Designing a minibinder against a RelE/ParE family toxin

The target was a type II toxin-antitoxin system RelE/ParE family toxin from Roseburia inulinivorans.

Target sequence: MFKIIFYEDKNGKCELQRYLIELKRKADNGNKNARINLNKIVAYIDMLEEMGTRIGEPITKHLYGEIWELRPQGNRILYAYYENDTFILLHHFKKKTRKTPKRELEKAVNNLQDYRERMEK

Starting binder sequence: QPRPDLTPPAVQDAYKKKLEDLIRAKGFTPTGPAKASADDPRIMLVEVPVKKGDKPLKAAKLLLSGRPGKEPRAFLEVKN

This is the structural model for those sequences.
Amino acid sequence: MFKIIFYEDKNGKCELQRYLIELKRKADNGNKNARINLNKIVAYIDMLEEMGTRIGEPITKHLYGEIWELRPQGNRILYAYYENDTFILLHHFKKKTRKTPKRELEKAVNNLQDYRERMEK
Amino acid sequence: QPRPDLTPPAVQDAYKKKLEDLIRAKGFTPTGPAKASADDPRIMLVEVPVKKGDKPLKAAKLLLSGRPGKEPRAFLEVKN
């Protein structure tokens, strides 16, 4: 069992949280694709909480350095292990290409560094 | 163990009140009834119309059911 933390920037904003609320609103209004996407994202986060990276491909995959990727359908969530059995969900994007673009990876790395710096205070 | 079910009306009512209390603590005033949407046992959206000064806004909180005995993960958004 692991803890799951959603990364928030210095202004308290979480891009993944905002996206999930949007999906729930669309699903409640009858959007079937939004319902499917929402349910997959929540299920994959639950699996990460329960099993960590032992889930394996195709659900999760190591990318580079400390950065891992959850792959719920057409969504990607970049995450990292952080001490005390905790995973931090760092960055969300929609899949556009087979390989994770370098800029998405860099965003996750920058967010992890920002989180560490703020937690050390 | 299965994650706690968010669909019972008593659970929905509890989280409506929690959201109203939270937004008042943050300096907002509810302007209408809170509403909950929990047609999935693991996912609930609670929304309440609010104001700060004369500006009408909407507070929303997404709750994801967690492990048994733990509070749901909750995400608060306030915007116009």
């Amino acid at each position: 069992m692991f803890k799951i933390i959603f990364y928030e920037d210095k202004n308290g904003k979480c891009e993944l949280q905002r996206y999930l609320i949007e999906l729930k609103r669309k699903a409640d209004n009858g959007n079937k694709n939004a319902r499917i996407n929402l349910n997959k994202i929540v299920a994959y986060i639950d699996m990460l909480e329960e099993m960590g990276t032992r889930i394996g491909e195709p659900i999760t995959k190591h990318l580079y350095g400390e950065i891992w990727e959850l792959r719920p359908q057409g969504n990607r969530i970049l995450y990292a292990y952080y001490e005390n059995d905790t995973f931090i969900l760092l960055h969300h994007f929609k899949k556009k290409t087979r390989k994770t673009p370098k800029r998405e990876l860099e965003k996750a790395v920058n967010n992890l560094q920002d989180y560490r710096e703020r937690m050390e205070k | 163990q299965p994650r706690p079910d968010l669909t019972p009306p008593a659970v929905q009512d509890a989280y409506k009140k929690k959201l109203e209390d939270l937004i008042r603590a943050k300096g907002f005033t509810p302007t209408g009834p809170a509403k909950a949407s929990a047609d999935d046992p693991r996912i609930m959206l609670v929304e309440v119309p609010v104001k700060k000064g004369d500006k009408p806004l909407k507070a929303a909180k997404l709750l994801l059911s967690g492990r048994p005995g733990k509070e749901p993960r909750a995400f608060l958004e306030v915007k116009n």

Every structure and change in binding described here was predicted by computation, not measured.

The first variant, Arg3Leu/Arg67Trp, was predicted to diminish binding. Binder Arg3 lost its salt bridges to target Asp46 and Glu50, and the tryptophan lay against Met1, Glu49 and Glu50 without replacing the old bridge to Glu49. Binder Lys70 picked up that glutamate, but hydrophobic side chains probably suited this acidic patch poorly.

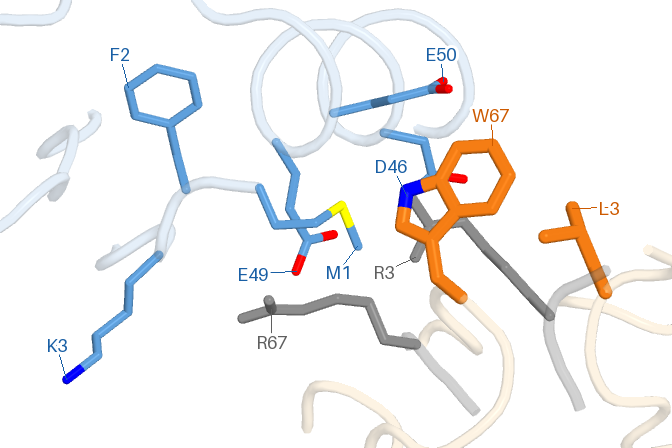
Arg3Leu/Arg67Trp near target Asp46, Glu49 and Glu50, with old side chains gray, new ones orange and target residues blue. Only one of the repeated predictions is pictured each time, with dashes for its possible hydrogen bonds; some don't hold up in repeat predictions, and the text doesn't count them.

Met44Tyr/Lys79Arg, also made on the starting design, came out far behind in the prediction. Binder Met44 had only grazed target Lys24, and Lys79 had no stable partner. The variant could not be placed reliably, and those sparse contacts did not explain why.

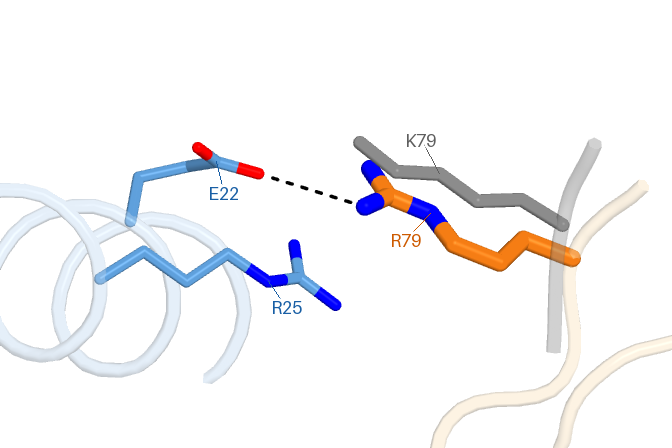
Lys79Arg with target Glu22 and Arg25.

With Leu64Ala/Arg73Leu, the modelled interface deteriorated sharply, leaving no dependable binding geometry. Binder Leu64 had brushed target Phe6 and Val42, while Arg73 had paired with the target's Asp46 and Glu49. Lost bulk, lost charge or both could have been responsible.

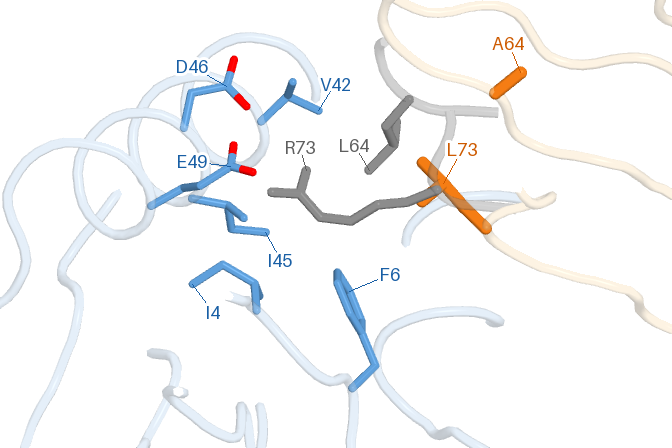
Leu64Ala/Arg73Leu laid onto the earlier pose, near target Phe6, Val42, Asp46 and Glu49.

Leu45Trp/Leu62Asp was much less likely to bind, by the model, and found no convincing position. Both leucines had rested on Ile21 and Lys24 of a target helix, with binder Leu62 also reaching Leu20. Burying a carboxylate there was probably costly, and the tryptophan may have added crowding.

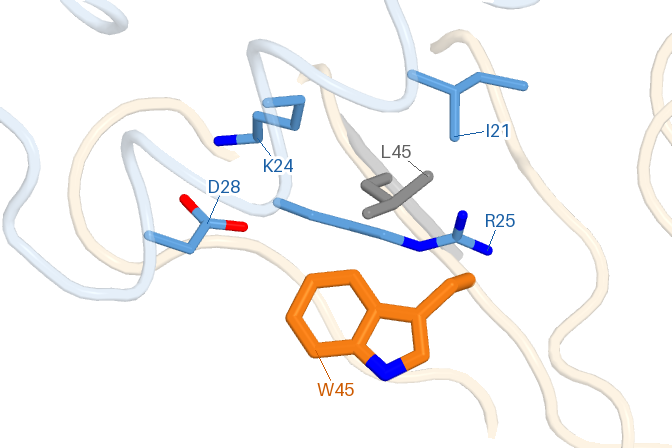
Leu45Trp laid onto the earlier pose, beside target Ile21, Lys24 and Arg25.

Ala60Asp/Arg67Trp was expected to reduce affinity. The aspartate gained salt bridges to target Arg18 and Arg25, but the tryptophan exchanged the Glu49 bridge for packing against target Ile4 and Ile45, and binder Glu77 slipped off Ile21. The new ion pairs apparently did not cover the losses.

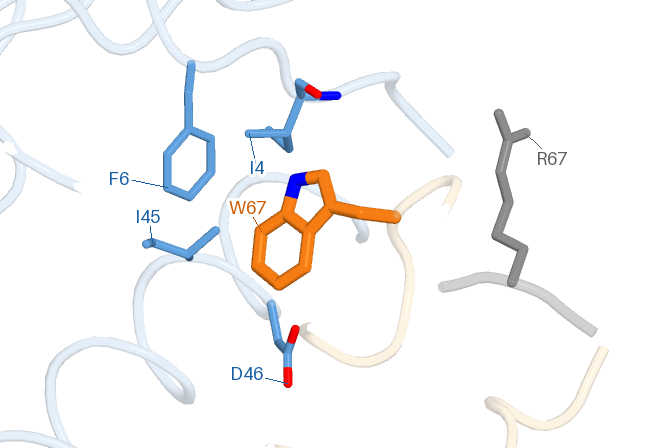
Arg67Trp near target Ile4 and Ile45, with the old binder laid onto the new pose.

Arg3Gln/Arg67Val was predicted to diminish binding severely, and its placement was uncertain. It removed the two loop arginines that had engaged target Asp46, Glu49 and Glu50, again suggesting that this patch favored positive partners.

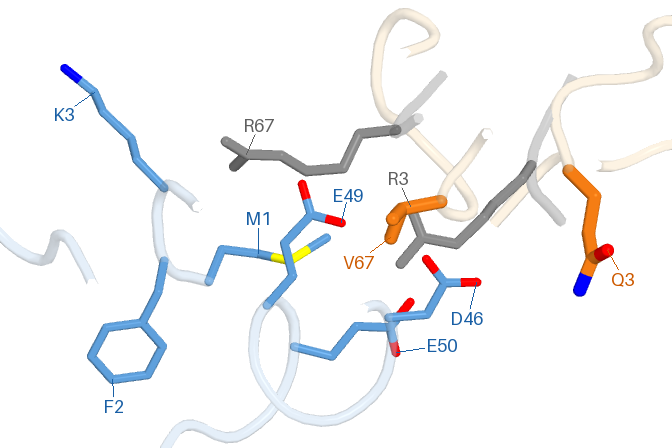
Arg3Gln/Arg67Val laid onto the earlier pose, near target Asp46, Glu49 and Glu50.

Gln1Glu/Phe75Pro fell far behind in the prediction. Binder position 1 made no lasting contact in either form. The proline kept the phenylalanine's target partners, Phe6 and Gln17, and added Glu8, Cys14 and a backbone hydrogen bond to Gln17. The cost may instead have lain in the binder's third strand, since proline lacks the amide hydrogen used in sheet pairing.

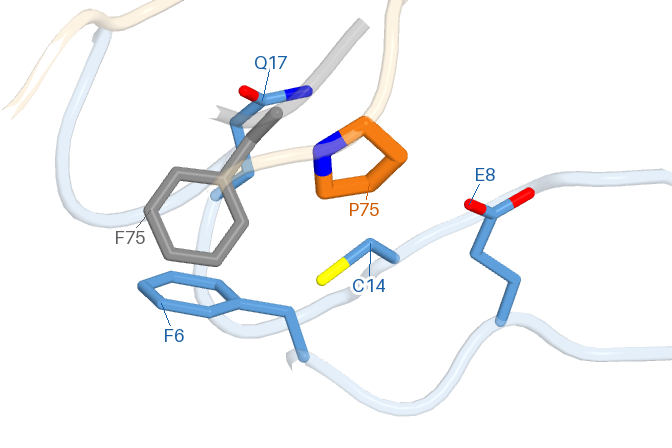
Phe75Pro among target Phe6, Glu8, Cys14 and Gln17, with the old binder laid onto the new pose.

The modelled interface deteriorated with Arg42Tyr/Phe75Val. The tyrosine gave up a salt bridge to target Asp46, and binder Asp39 lost its bridge to Lys24. Valine still touched target Phe6 and Gln17, adding a backbone hydrogen bond to the latter, but may have covered them less well than a ring.

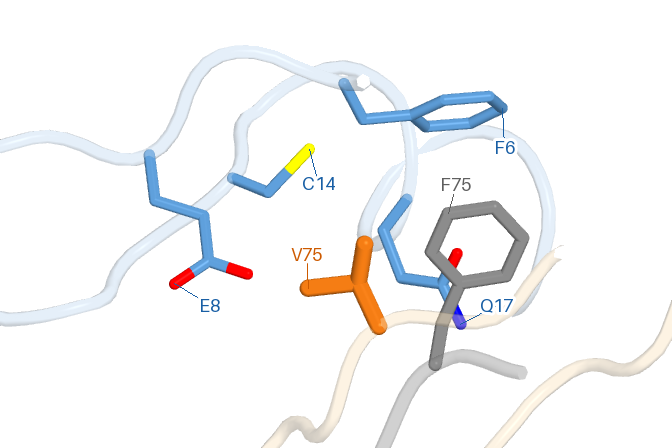
Phe75Val beside target Phe6 and Gln17.

Ile43Leu/Arg67Phe was less likely to bind, by the model. Binder Ile43 had spanned target Lys24, Leu38 and Val42, whereas leucine reached only Leu38, suggesting that shape mattered there. The phenylalanine lay on target Met1 and held Glu49 through a backbone hydrogen bond in place of the salt bridge.

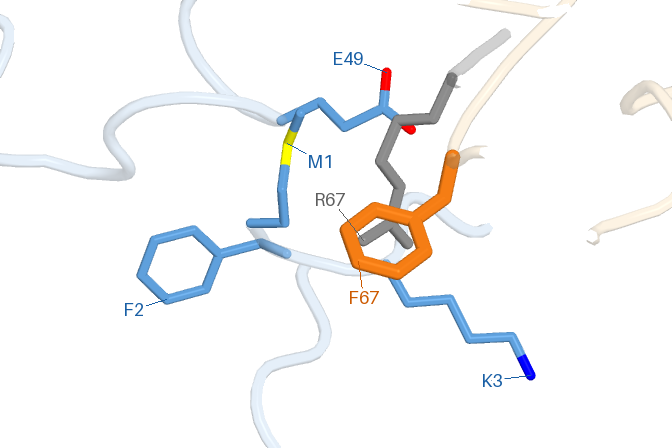
Arg67Phe near target Met1 and Glu49.

Ile43Trp/Arg67Met was expected to reduce affinity greatly, and no trustworthy complex emerged. Tryptophan may have been too large for the space among target Lys24, Leu38 and Val42, while methionine offered no charge to Glu49.

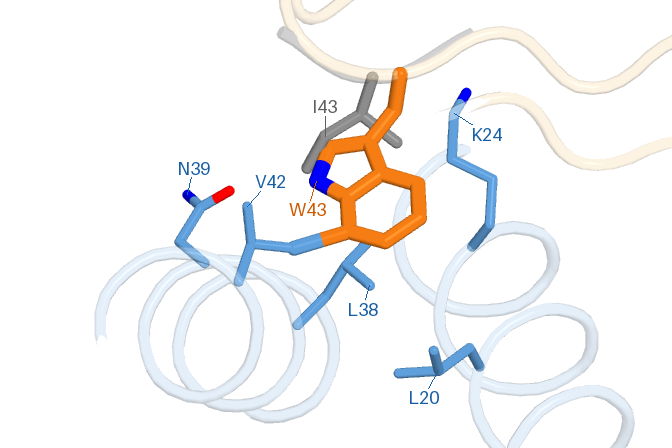
Ile43Trp with target Lys24, Leu38 and Val42.

Arg3Asn/Leu76Gln came out behind in the prediction. Binder position 76 went from skimming target Gln17 to making a backbone hydrogen bond with it, but the asparagine lost the bridges to Asp46 and Glu50, and binder Asp39 parted from Lys24. Each replacement of Arg3 had accompanied a setback, though never as the sole substitution.

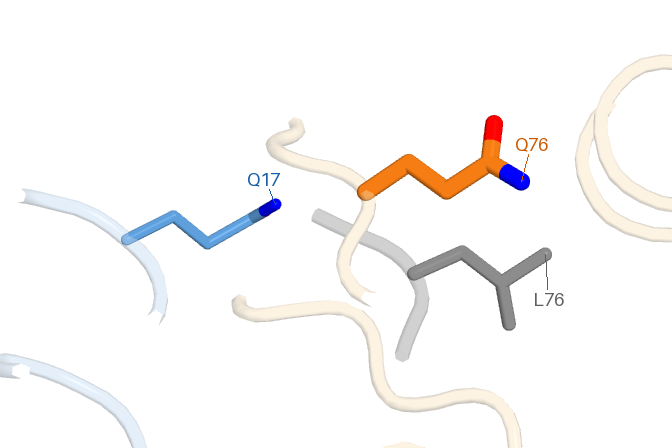
Leu76Gln beside target Gln17.

Arg67Gln/Arg73Ala left predicted binding about the same and was not kept. The glutamine still lay against target Glu49 and hydrogen-bonded to it, so a polar partner there seemed sufficient where hydrophobic ones had fared poorly. The alanine abandoned the bridges to target Asp46 and Glu49, implying that binder Arg73 was dispensable in this setting.

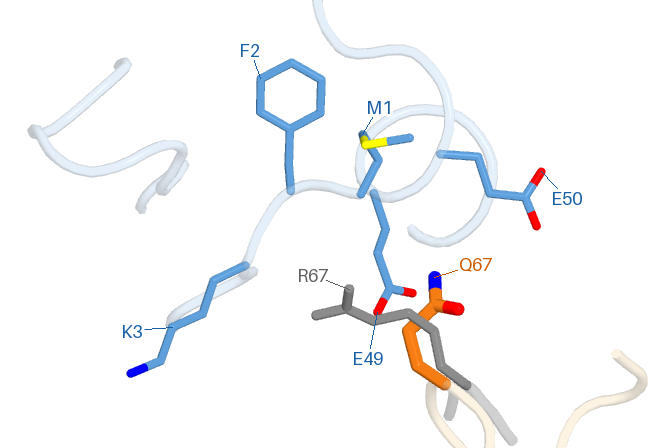
Arg67Gln near target Glu49 and Glu50.

Leu45Met/Phe75His made little difference to expected affinity, so the starting sequence remained the best design so far. Methionine shifted the packing from target Ile21 and Lys24 to Lys24 and Arg25. Histidine left target Phe6 but lay against Cys14 and Gln17 and hydrogen-bonded to Glu8. Both were plausibly even trades between side chains of similar size.

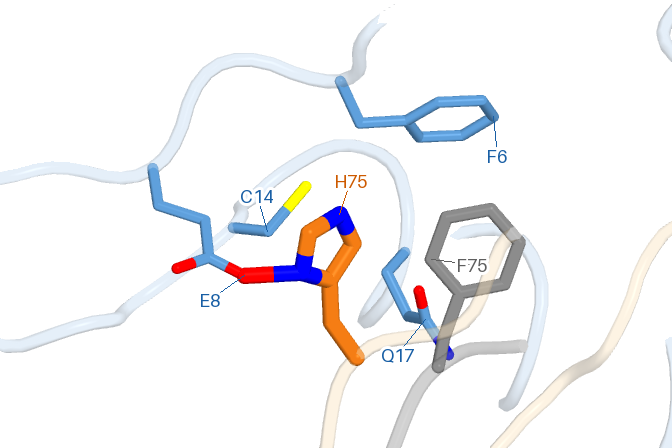
Phe75His among target Phe6, Glu8, Cys14 and Gln17.

Lys61Phe/Lys79Glu was predicted to boost binding greatly and became the best design so far. Neither lysine had held a stable target contact, and nor did the phenylalanine, but the glutamate formed salt bridges with target Arg18 and Arg25. Binder Glu77 also gained a hydrogen bond to Gln17, and binder Arg73 one to the backbone of Ile4. Reversing the charge beside this basic helix was the likeliest explanation, although the substitution at 61 may have contributed indirectly.

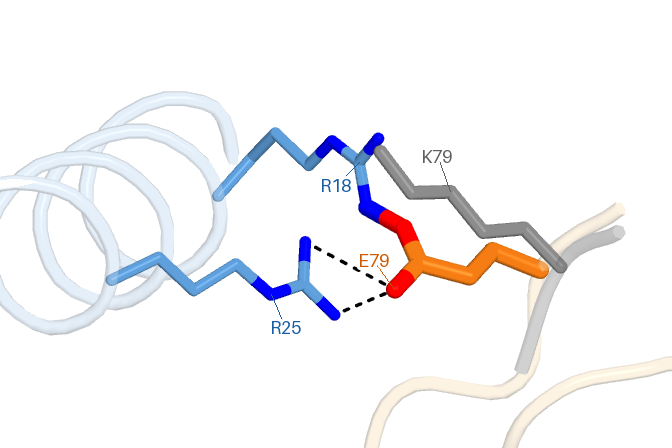
Lys79Glu with target Arg18 and Arg25.

On that new background, Arg42Asn/Glu47Gln came out roughly level in the prediction and was set aside. The asparagine lost the bridge to target Asp46, while the glutamine held Arg25 by a hydrogen bond instead of an ion pair. Bridges from binder Asp39 and Arg67 also disappeared, suggesting that not every salt bridge carried much weight.

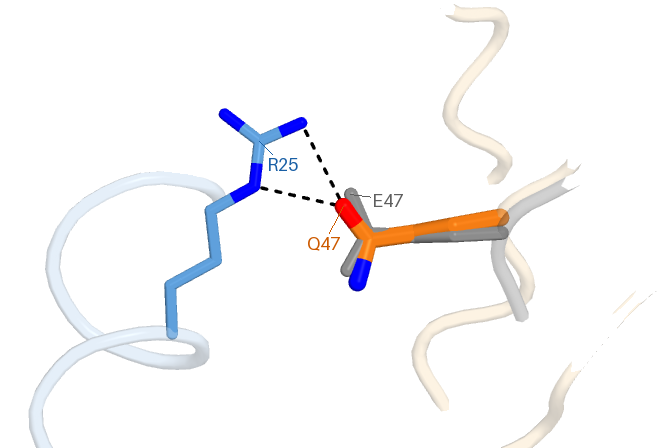
Glu47Gln beside target Arg25.

Gly66Ser/Val78Ile was expected to enhance affinity and was carried forward. Where glycine had made no lasting contact, the serine hydrogen-bonded to target Asp46, and it may also have steadied its loop. The isoleucine just reached target Lys13, and binder Glu77 gained packing against Arg18. The serine offered the clearer rationale, but the two substitutions were not tested apart.

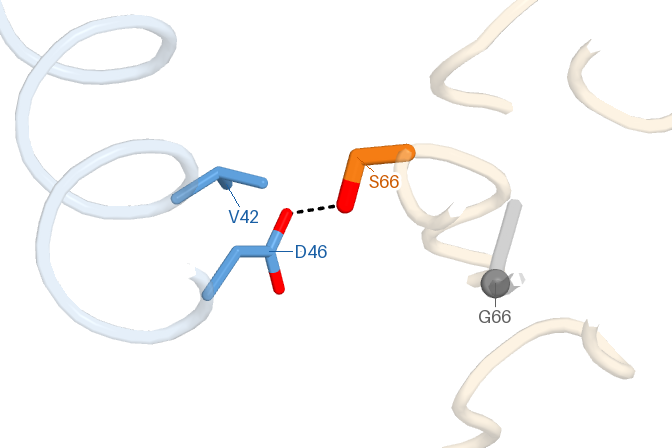
Gly66Ser near target Val42 and Asp46, with the old binder laid onto the new pose.

When Pro4Thr/Val50Ile was added to the best design so far, the modelled interface deteriorated markedly. Neither position engaged the target before or after. Elsewhere, binder Phe61 settled on target Ile21 and Arg25, binder Glu47 lost its bridge to Arg25, and binder Leu63 replaced Leu62 against target Leu20. This hinted at a shifted sheet, but the cause remained unclear.

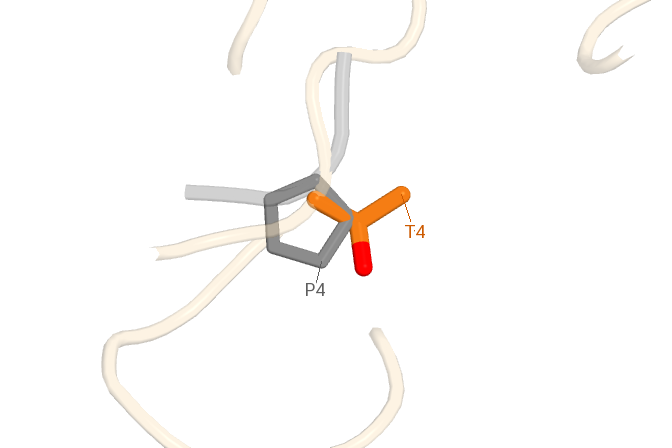
Pro4Thr, with no target residue close enough to be drawn.

Arg73Tyr/Glu77Thr was far less likely to bind, by the model. The tyrosine traded bridges to target Asp46 and Glu49 for contact with Ile4 and Phe6 and a hydrogen bond to Glu49. The threonine kept the hydrogen bond to target Gln17 but lost the Arg18 bridge and the packing against Arg18 and Ile21. Since removing binder Arg73 had once been tolerated, losing Glu77 was the stronger suspect.

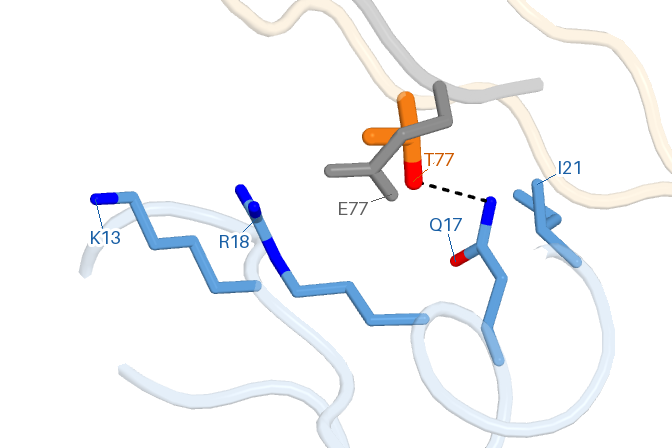
Glu77Thr near target Gln17, Arg18 and Ile21.

The best design overall carried Lys61Phe/Gly66Ser/Val78Ile/Lys79Glu and came out far ahead of the start in the prediction, with a confidently modelled interface.

Final binder sequence: QPRPDLTPPAVQDAYKKKLEDLIRAKGFTPTGPAKASADDPRIMLVEVPVKKGDKPLKAAFLLLSSRPGKEPRAFLEIEN

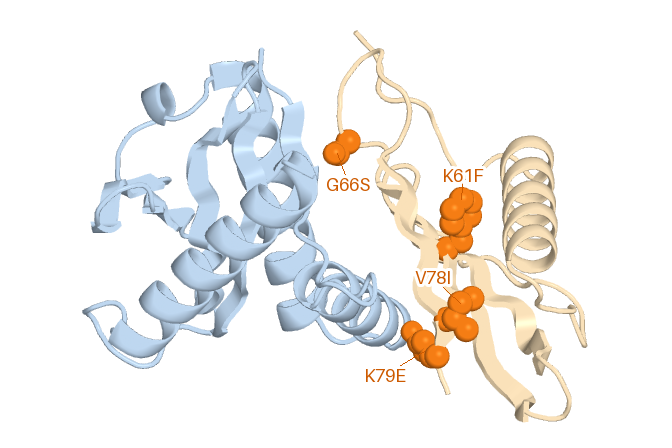
The final complex, with the target pale blue, the binder pale orange and side chains that differ from the start as orange spheres.

The predictions favored a hydrophobic center flanked by complementary charges, with the caveat that substitutions always came in pairs. At the center, binder Ile43, Leu45, Leu62 and Leu64 presented medium-sized aliphatic side chains to target Leu20, Ile21, Lys24, Leu38 and Val42, with methionine tolerated at 45. Binder position 75 did best with an aromatic ring, phenylalanine or histidine, beside target Gln17.

Toward target Arg18 and Arg25, the predictions favored glutamates at binder positions 77 and 79. Toward target Asp46, Glu49 and Glu50, they favored cations or hydrogen-bond donors on the binder: arginine at 3, serine at 66, and arginine or glutamine at 67. They argued against hydrophobic residues at 67, tryptophan or a buried charge in the aliphatic center, and proline in the third strand, even when such substitutions brought new contacts.